A protein surface that mixes charge with grease is an awkward thing to bind. On the RNA 2',3'-cyclic phosphodiesterase of a Candidatus Aminicenantes bacterium, arginines and lysines lie close to aromatic and aliphatic side chains. A binder has to bury the nonpolar parts without stranding the charged ones away from water or a partner.

Target sequence: MRTFVAIDLNPEIKASLSSLVRSLRQTKAEVKWVGEPSFHLTLKFLGEIAAKDLEPIVSAMEAEARKSAPFYLECRSTGYFPEKGSPRVIWAGVVPSPELMDLKRRLEIAFEKLGFPREARDFHPHLTLGRVKSSRHLETVLRLLKQYEDKSFGQMEVKALTLFESILRPEGAEYRVIKEVKLG

Starting nanobody: QVQLQESGGGLVQAGGSLRLSCATSTHLDSDWSVAWFRQAPGKEREFVAVLTFSNGNTDYANSVKNRFTISRDNAKNTVYLQMNSLKPEDTAVYYCAAAYDEEDFLNYGFIDNWGQGTQVTVSS

Modelled complex:
Amino acid sequence: MRTFVAIDLNPEIKASLSSLVRSLRQTKAEVKWVGEPSFHLTLKFLGEIAAKDLEPIVSAMEAEARKSAPFYLECRSTGYFPEKGSPRVIWAGVVPSPELMDLKRRLEIAFEKLGFPREARDFHPHLTLGRVKSSRHLETVLRLLKQYEDKSFGQMEVKALTLFESILRPEGAEYRVIKEVKLG
Amino acid sequence: QVQLQESGGGLVQAGGSLRLSCATSTHLDSDWSVAWFRQAPGKEREFVAVLTFSNGNTDYANSVKNRFTISRDNAKNTVYLQMNSLKPEDTAVYYCAAAYDEEDFLNYGFIDNWGQGTQVTVSS
Repeated sequence: MRTFVAIDLNPEIKASLSSLVRSLRQTKAEVKWVGEPSFHLTLKFLGEIAAKDLEPIVSAMEAEARKSAPFYLECRSTGYFPEKGSPRVIWAGVVPSPELMDLKRRLEIAFEKLGFPREARDFHPHLTLGRVKSSRHLETVLRLLKQYEDKSFGQMEVKALTLFESILRPEGAEYRVIKEVKLG
Repeated sequence: QVQLQESGGGLVQAGGSLRLSCATSTHLDSDWSVAWFRQAPGKEREFVAVLTFSNGNTDYANSVKNRFTISRDNAKNTVYLQMNSLKPEDTAVYYCAAAYDEEDFLNYGFIDNWGQGTQVTVSS
């Protein structure tokens, strides 16, 4: 089964992001936009795992989650990757609080001990809104994103980490909760 | 836009080997990943293997671990799938796909950089 560890977002943030995506769709840019149920903050991709590997993974999640108190997460601003050259990913920002960055770092170390390689790229917490297919009308998207540079899309208290399974369906991926693990 | 061309499919006896190639129209920098998927008749497209360019990491479906190897030749803009110890259940059309981030392969509805596919048939 293909799995990842994430923070699931509250409905208020998901609704705010969906409103932004609706405005961006009006540009008619060739972008594959993310649907509301798929909004989440991914902390770690685990890839293909066997069912027997679940208990060690959940135990590592529990151990690291216990070391974090619940903390606040804010979704703010917009951007795109890469900033130089042709943009490929449109995103809403997540404020990189010390609590979030420390949790991410500890998860990387814990999962490396289980045989999951560390991510080589720096962690830039963000919520993917869409993936660019071409440059058609893309400049209009980028101008709209700049209007949201100081916009907050909401805050939430992070109380749990979620282990998701990604199930491929003809209509797109279905994310199924395998386990929710509470912070300490 | 990146264009992809699969090749190397064919008919092979069980226990045999094939090497599939995925040629890209342009050089893909370290921000890309390339994956192989396959689709057997009457089944959904399923994940086979991925190569993450930023760190060279590979991942494989459980059904193909230790039999298949994904690799890359940057000089030729080509990603390979070496398939060993082939079984009749490996019979499928094999597709390569490219994405900016490995996360895109969790939801192939976001993948728009598919090749046309290459048929692999494994006879018993």

Residues are numbered sequentially along each chain, not by an antibody scheme. Every structure and effect here comes from comparing computed models, and none is measured.

At the start, the nanobody's CDR3 lies across the target's F4, F45, R131 and L168, while CDR2 and nearby framework meet the target's R2 and E48. Each mutant is built on the best design so far, called the template, and judged against it.

The first mutant combines D104→A, L106→F and F110→L in CDR3. Checked in silico, it looks like a binder upgrade. Binder L106 touches the target's F4, F45 and S166, whereas the phenylalanine lies against R2, F45 and G47 and makes a backbone hydrogen bond to S166. A104 gives up a salt bridge to target R131 but still packs there, and binder D101 picks up the pairing. L110 keeps target K32 and lets go of V34. Elsewhere, binder E44 pairs with target R169, and binder E103 hydrogen bonds to target T128. The credit cannot be divided, and all three swaps enter the template.

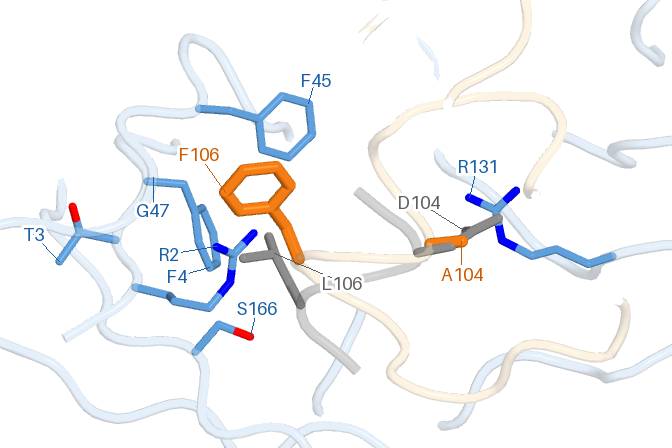
L106→F and D104→A near target R2, F45, G47 and R131, with old side chains gray, new ones orange and target residues blue. Only one of the repeated predictions is pictured each time, with dashes for its possible hydrogen bonds; only those that persist from model to model count as bonds in the text.

Next come D31→Q in CDR1, D59→E in CDR2 and D112→I in CDR3. Predicted association with the target is strongly disfavored relative to the template, and the model finds no convincing placement. In the template, D31 only grazes target R121, and D112 rests on target K32 and K133. D59 does more, forming a salt bridge with target R2 and a hydrogen bond to the backbone of E48. Glutamate keeps the charge but may overreach that arrangement, though either companion swap could be responsible.

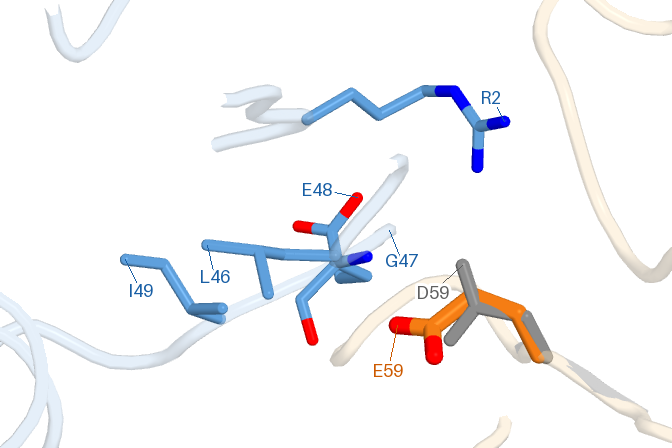
D59→E, laid onto the template's pose, beside target R2, G47 and E48.

With N57→K and D59→Y in CDR2 and L110→H in CDR3, the interface is predicted to bind far worse. Binder N57 normally lies against target P117, and L110 against target K32. The mutant has no reliable pose in which to inspect their replacements. A tyrosine ring could crowd the target's G47 and E48, but that is only one candidate cause.

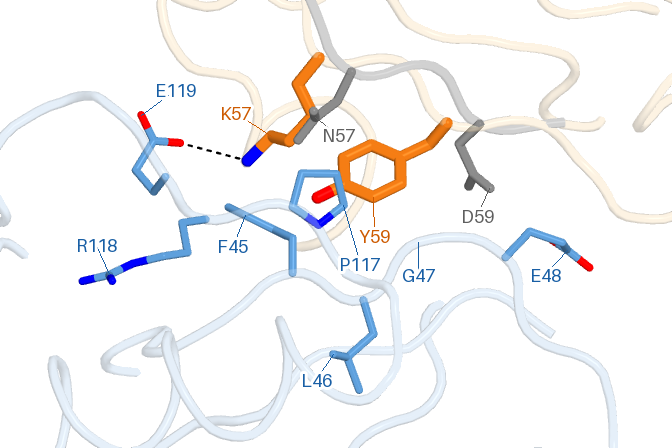
D59→Y and N57→K near target G47, E48 and P117.

Put simply, D59→K alone is expected to make the binder stick much less tightly. Again no dependable pose emerges, and here one swap accounts for it. Lysine brings a positive charge toward target R2 and is much longer than the aspartate that bonds to the E48 backbone. Repulsion, poor fit or both could explain the loss.

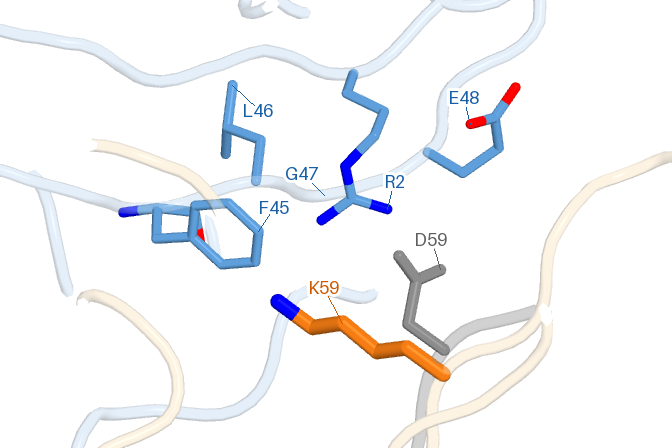
D59→K beside target R2, G47 and E48.

The CDR3 pair A104→Q and N107→R looks like a downgrade in silico. Binder N107 touches target Y175, while arginine stretches to F4, H40, T42 and F45 and adds hydrogen bonds. Meanwhile Q104 loses steady contact with the target, and binder D101 and E103 lose their salt bridges to target R131, although binder D112 gains one. The new contacts apparently do not pay for this rearrangement, whichever swap causes it.

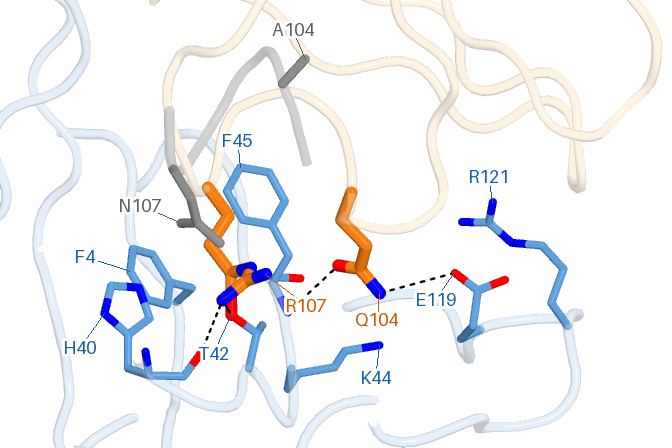
N107→R and A104→Q with target F4, H40, T42 and F45.

For the binder carrying only N107→M, computed association is on par with the template. Methionine reaches the same target patch of F4, H40, T42 and F45, retains Y175 and makes a backbone hydrogen bond to it. The contacts do not explain why this earns nothing, though ordering a flexible side chain may offset the extra burial. The template keeps N107.

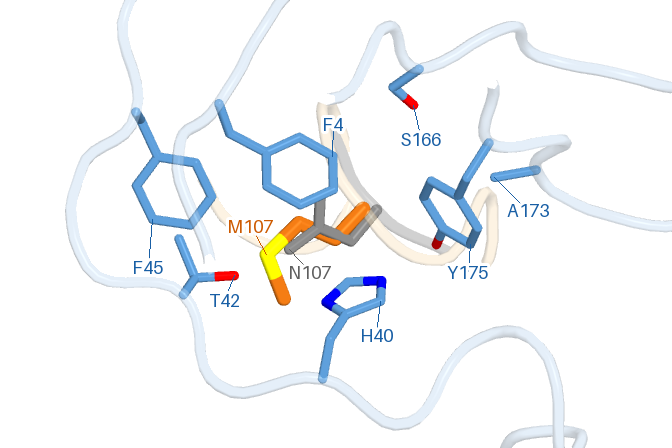
N107→M among target F4, H40, T42, F45 and Y175.

For the CDR3 mutant with Y100→L, A104→I and Y108→F, the modelled interface binds far worse, with no trustworthy pose. In the template, Y100 spreads over target F81, P82 and R88, A104 sits against target R131, and Y108 hardly reaches target A173. Losing the broad ring at 100 or adding branched bulk at 104 could each hurt, but the effects cannot be separated.

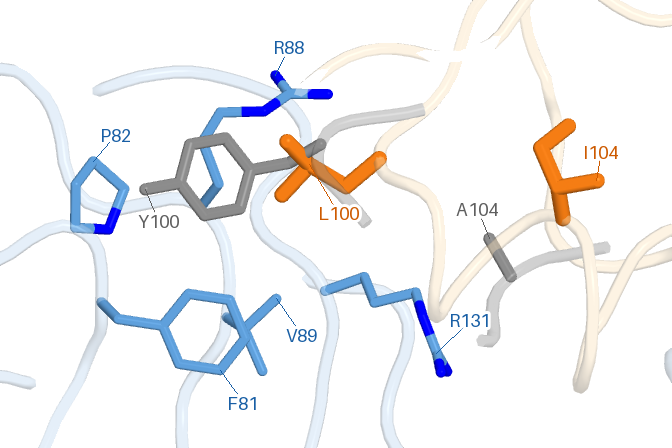
Y100→L and A104→I near target F81, P82, R88 and R131.

The single CDR3 swap F106→S is predicted to loosen the binder's grip greatly. Serine keeps the backbone hydrogen bond to target S166 and still touches F45, but it no longer covers R2 or G47. Binder E103 also loses its salt bridge to target R131, and a new hydrogen bond from binder N113 to target R88 does not make up the difference. Since the backbone bond survives, the value of F106 probably lies in its large nonpolar side chain.

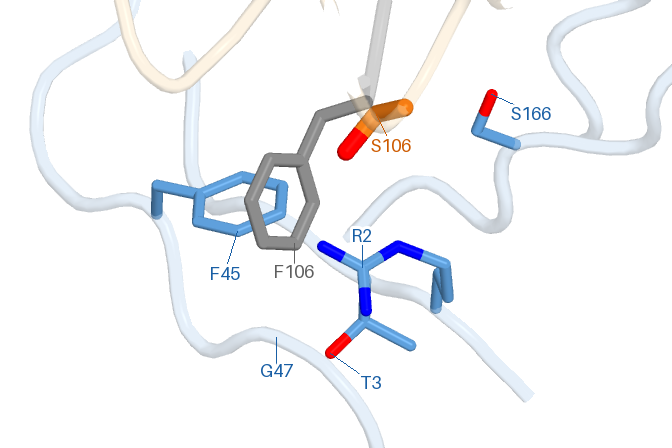
F106→S beside target R2, F45, G47 and S166.

Checked computationally, Y108→L in CDR3 looks like an upgrade. Where tyrosine only brushes target A173, leucine packs against L168 and forms a backbone-to-backbone hydrogen bond with G172. Its neighbors gain too, with binder F106 packing on target S166 and binder N107 on target G172. The smaller side chain seems to let the loop settle closer, and L108 joins the template.

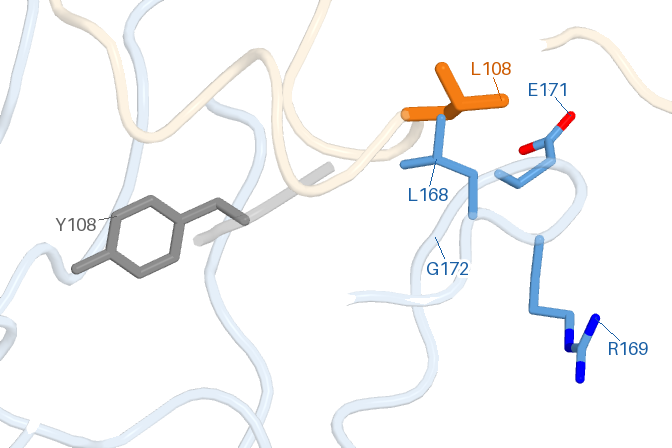
Y108→L near target L168 and G172, with the old binder laid onto the new pose.

With W32→Y in CDR1 and T52→V in CDR2, predicted association is about level with the template. Binder W32 packs against target R88, and tyrosine offers that arginine a hydrogen bond instead, apparently an even trade. Neither threonine nor valine at 52 holds a steady contact with the target. Neither swap is kept.

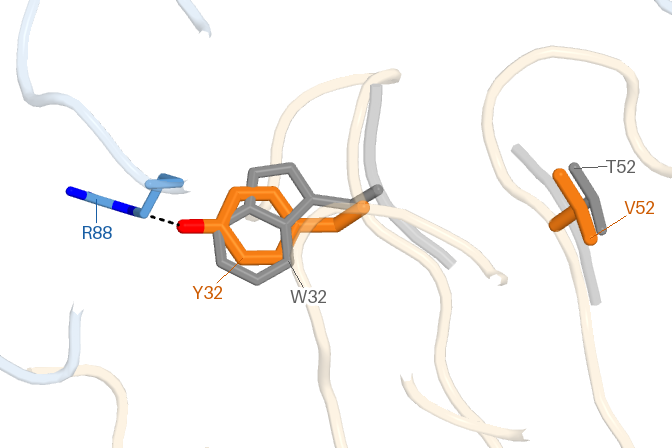
W32→Y and T52→V, with target R88.

For the N107→D mutant, the interface is computed to bind worse. Aspartate still lies against target G172 and A173, but the hydrogen bond to Y175 gives way to one with the A173 backbone. Next door, binder L108 loses its backbone bond to target G172. Aspartate has nearly the shape of asparagine, but it is charged and its side chain cannot donate a hydrogen bond, which may be enough to shift the loop.

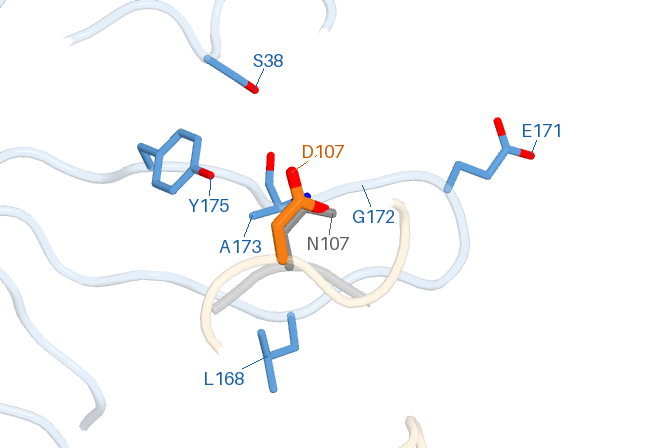
N107→D beside target G172, A173 and Y175.

Put simply, Y100→T, D101→R and I111→Q together in CDR3 should make the binder stick far less tightly, according to the model, which cannot place it with confidence. Threonine is too small to match the template's Y100 across target F81, P82, R88 and V89. Arginine at 101 puts a like charge where a salt bridge to target R131 stood. Binder I111 only skims target K32, so the other two swaps are likelier causes.

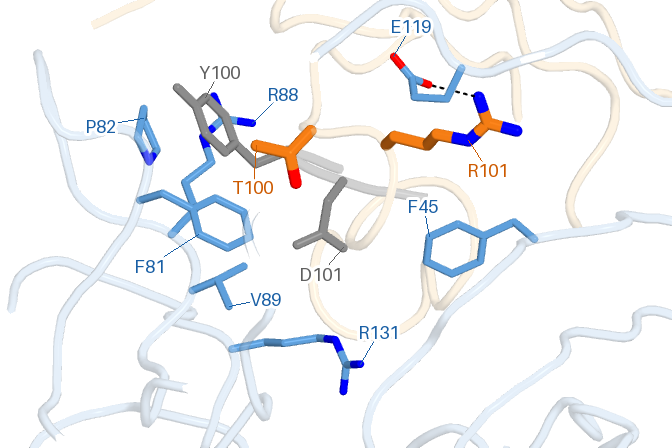
Y100→T and D101→R near target F81, P82, R88 and R131.

The CDR3 trio F106→L, N107→Y and L110→R looks like a severe downgrade in silico and yields no credible pose. The template's F106 now spans target R2, F4, F45, G47 and S166, and leucine would probably cover less. Tyrosine puts a large ring where N107 hydrogen bonds to target Y175, and arginine brings positive charge where L110 now touches target R131. The starting design docks with L106, so that swap is unlikely to be the whole story.

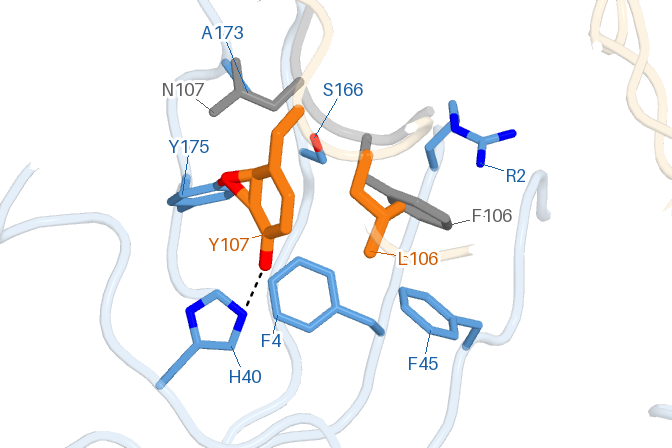
F106→L and N107→Y near target R2, F4, F45 and Y175.

For the binder carrying F105→L and L108→I in CDR3, modelled association is heavily disfavored. Binder F105 has only glancing contact with target R2 and L168, and leucine there makes a backbone hydrogen bond to R2. I108 still packs on target L168 but lacks the backbone bond to G172, and binder N62 loses its bond to the backbone of target I49. Isoleucine's branch close to the main chain may strain the loop, or F105 may support the loop from within.

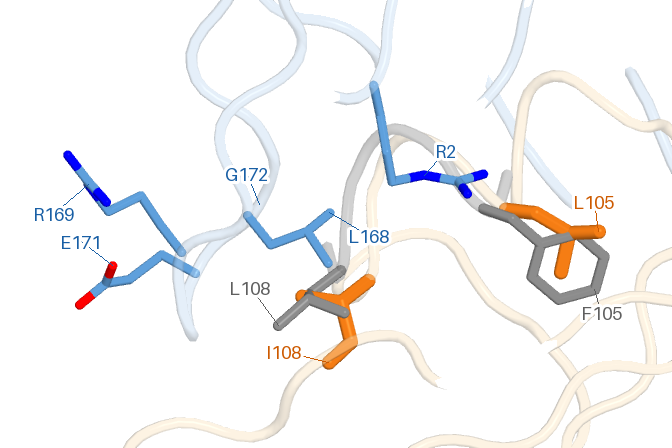
L108→I and F105→L near target R2, L168 and G172.

With D59→N in CDR2 and D112→E in CDR3, the interface is predicted to bind better. N59 gives up the salt bridge to target R2, yet keeps the packing on G47 and E48 and the hydrogen bond to the E48 backbone. Position 112 moves from target K133 to R131. Neither swap can claim the gain alone, but a negative charge at 59 is evidently dispensable here. Since the mutants with glutamate, tyrosine or lysine there all fare badly, compact shape may matter more. Both swaps are kept.

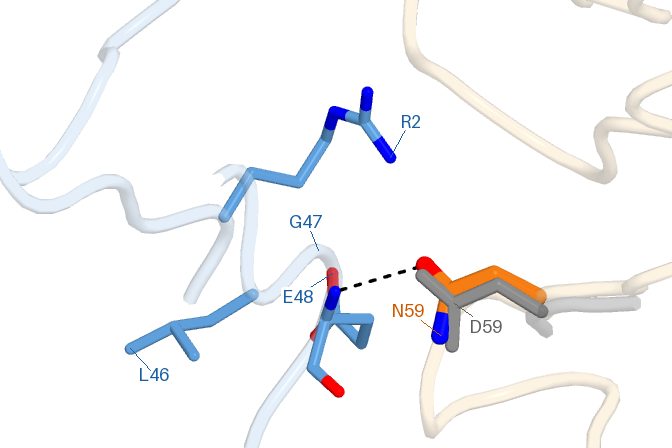
D59→N beside target R2, G47 and E48.

This template is the best design overall. It carries D59→N, D104→A, L106→F, Y108→L, F110→L and D112→E, has a confidently modelled interface, and is predicted to bind far better than the starting nanobody.

Final sequence: QVQLQESGGGLVQAGGSLRLSCATSTHLDSDWSVAWFRQAPGKEREFVAVLTFSNGNTNYANSVKNRFTISRDNAKNTVYLQMNSLKPEDTAVYYCAAAYDEEAFFNLGLIENWGQGTQVTVSS

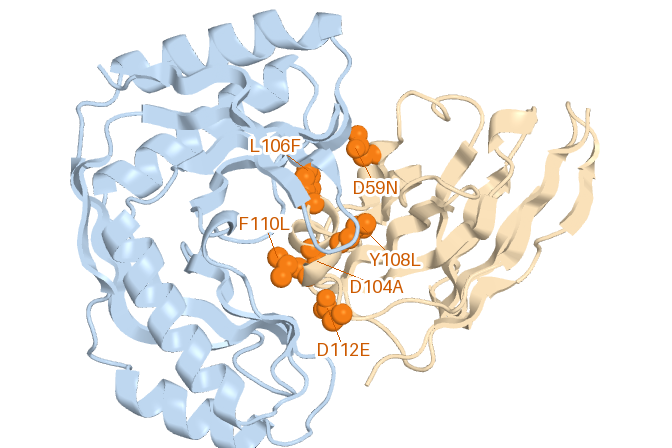
The final complex, with the target pale blue, the binder pale orange and side chains that differ from the start as orange spheres.

Against this target, the predictions favor a large nonpolar side chain, phenylalanine, at binder position 106 to cover target R2, F4 and F45. They favor leucine at 108, packed on target L168 with its backbone bonded to G172, and a neutral residue at 107, where asparagine serves as well as methionine. Binder position 59 does best with a short polar side chain that can bond to the backbone of target E48. On less direct evidence, the models also prefer tyrosine at 100 against target F81 and P82, and a small residue at 104 with acidic D101 and E103 pairing with target R131. They argue against lysine and probably other long side chains at 59, a small polar residue at 106, aspartate at 107, and swaps that add contacts while pulling CDR3 out of its existing bonds.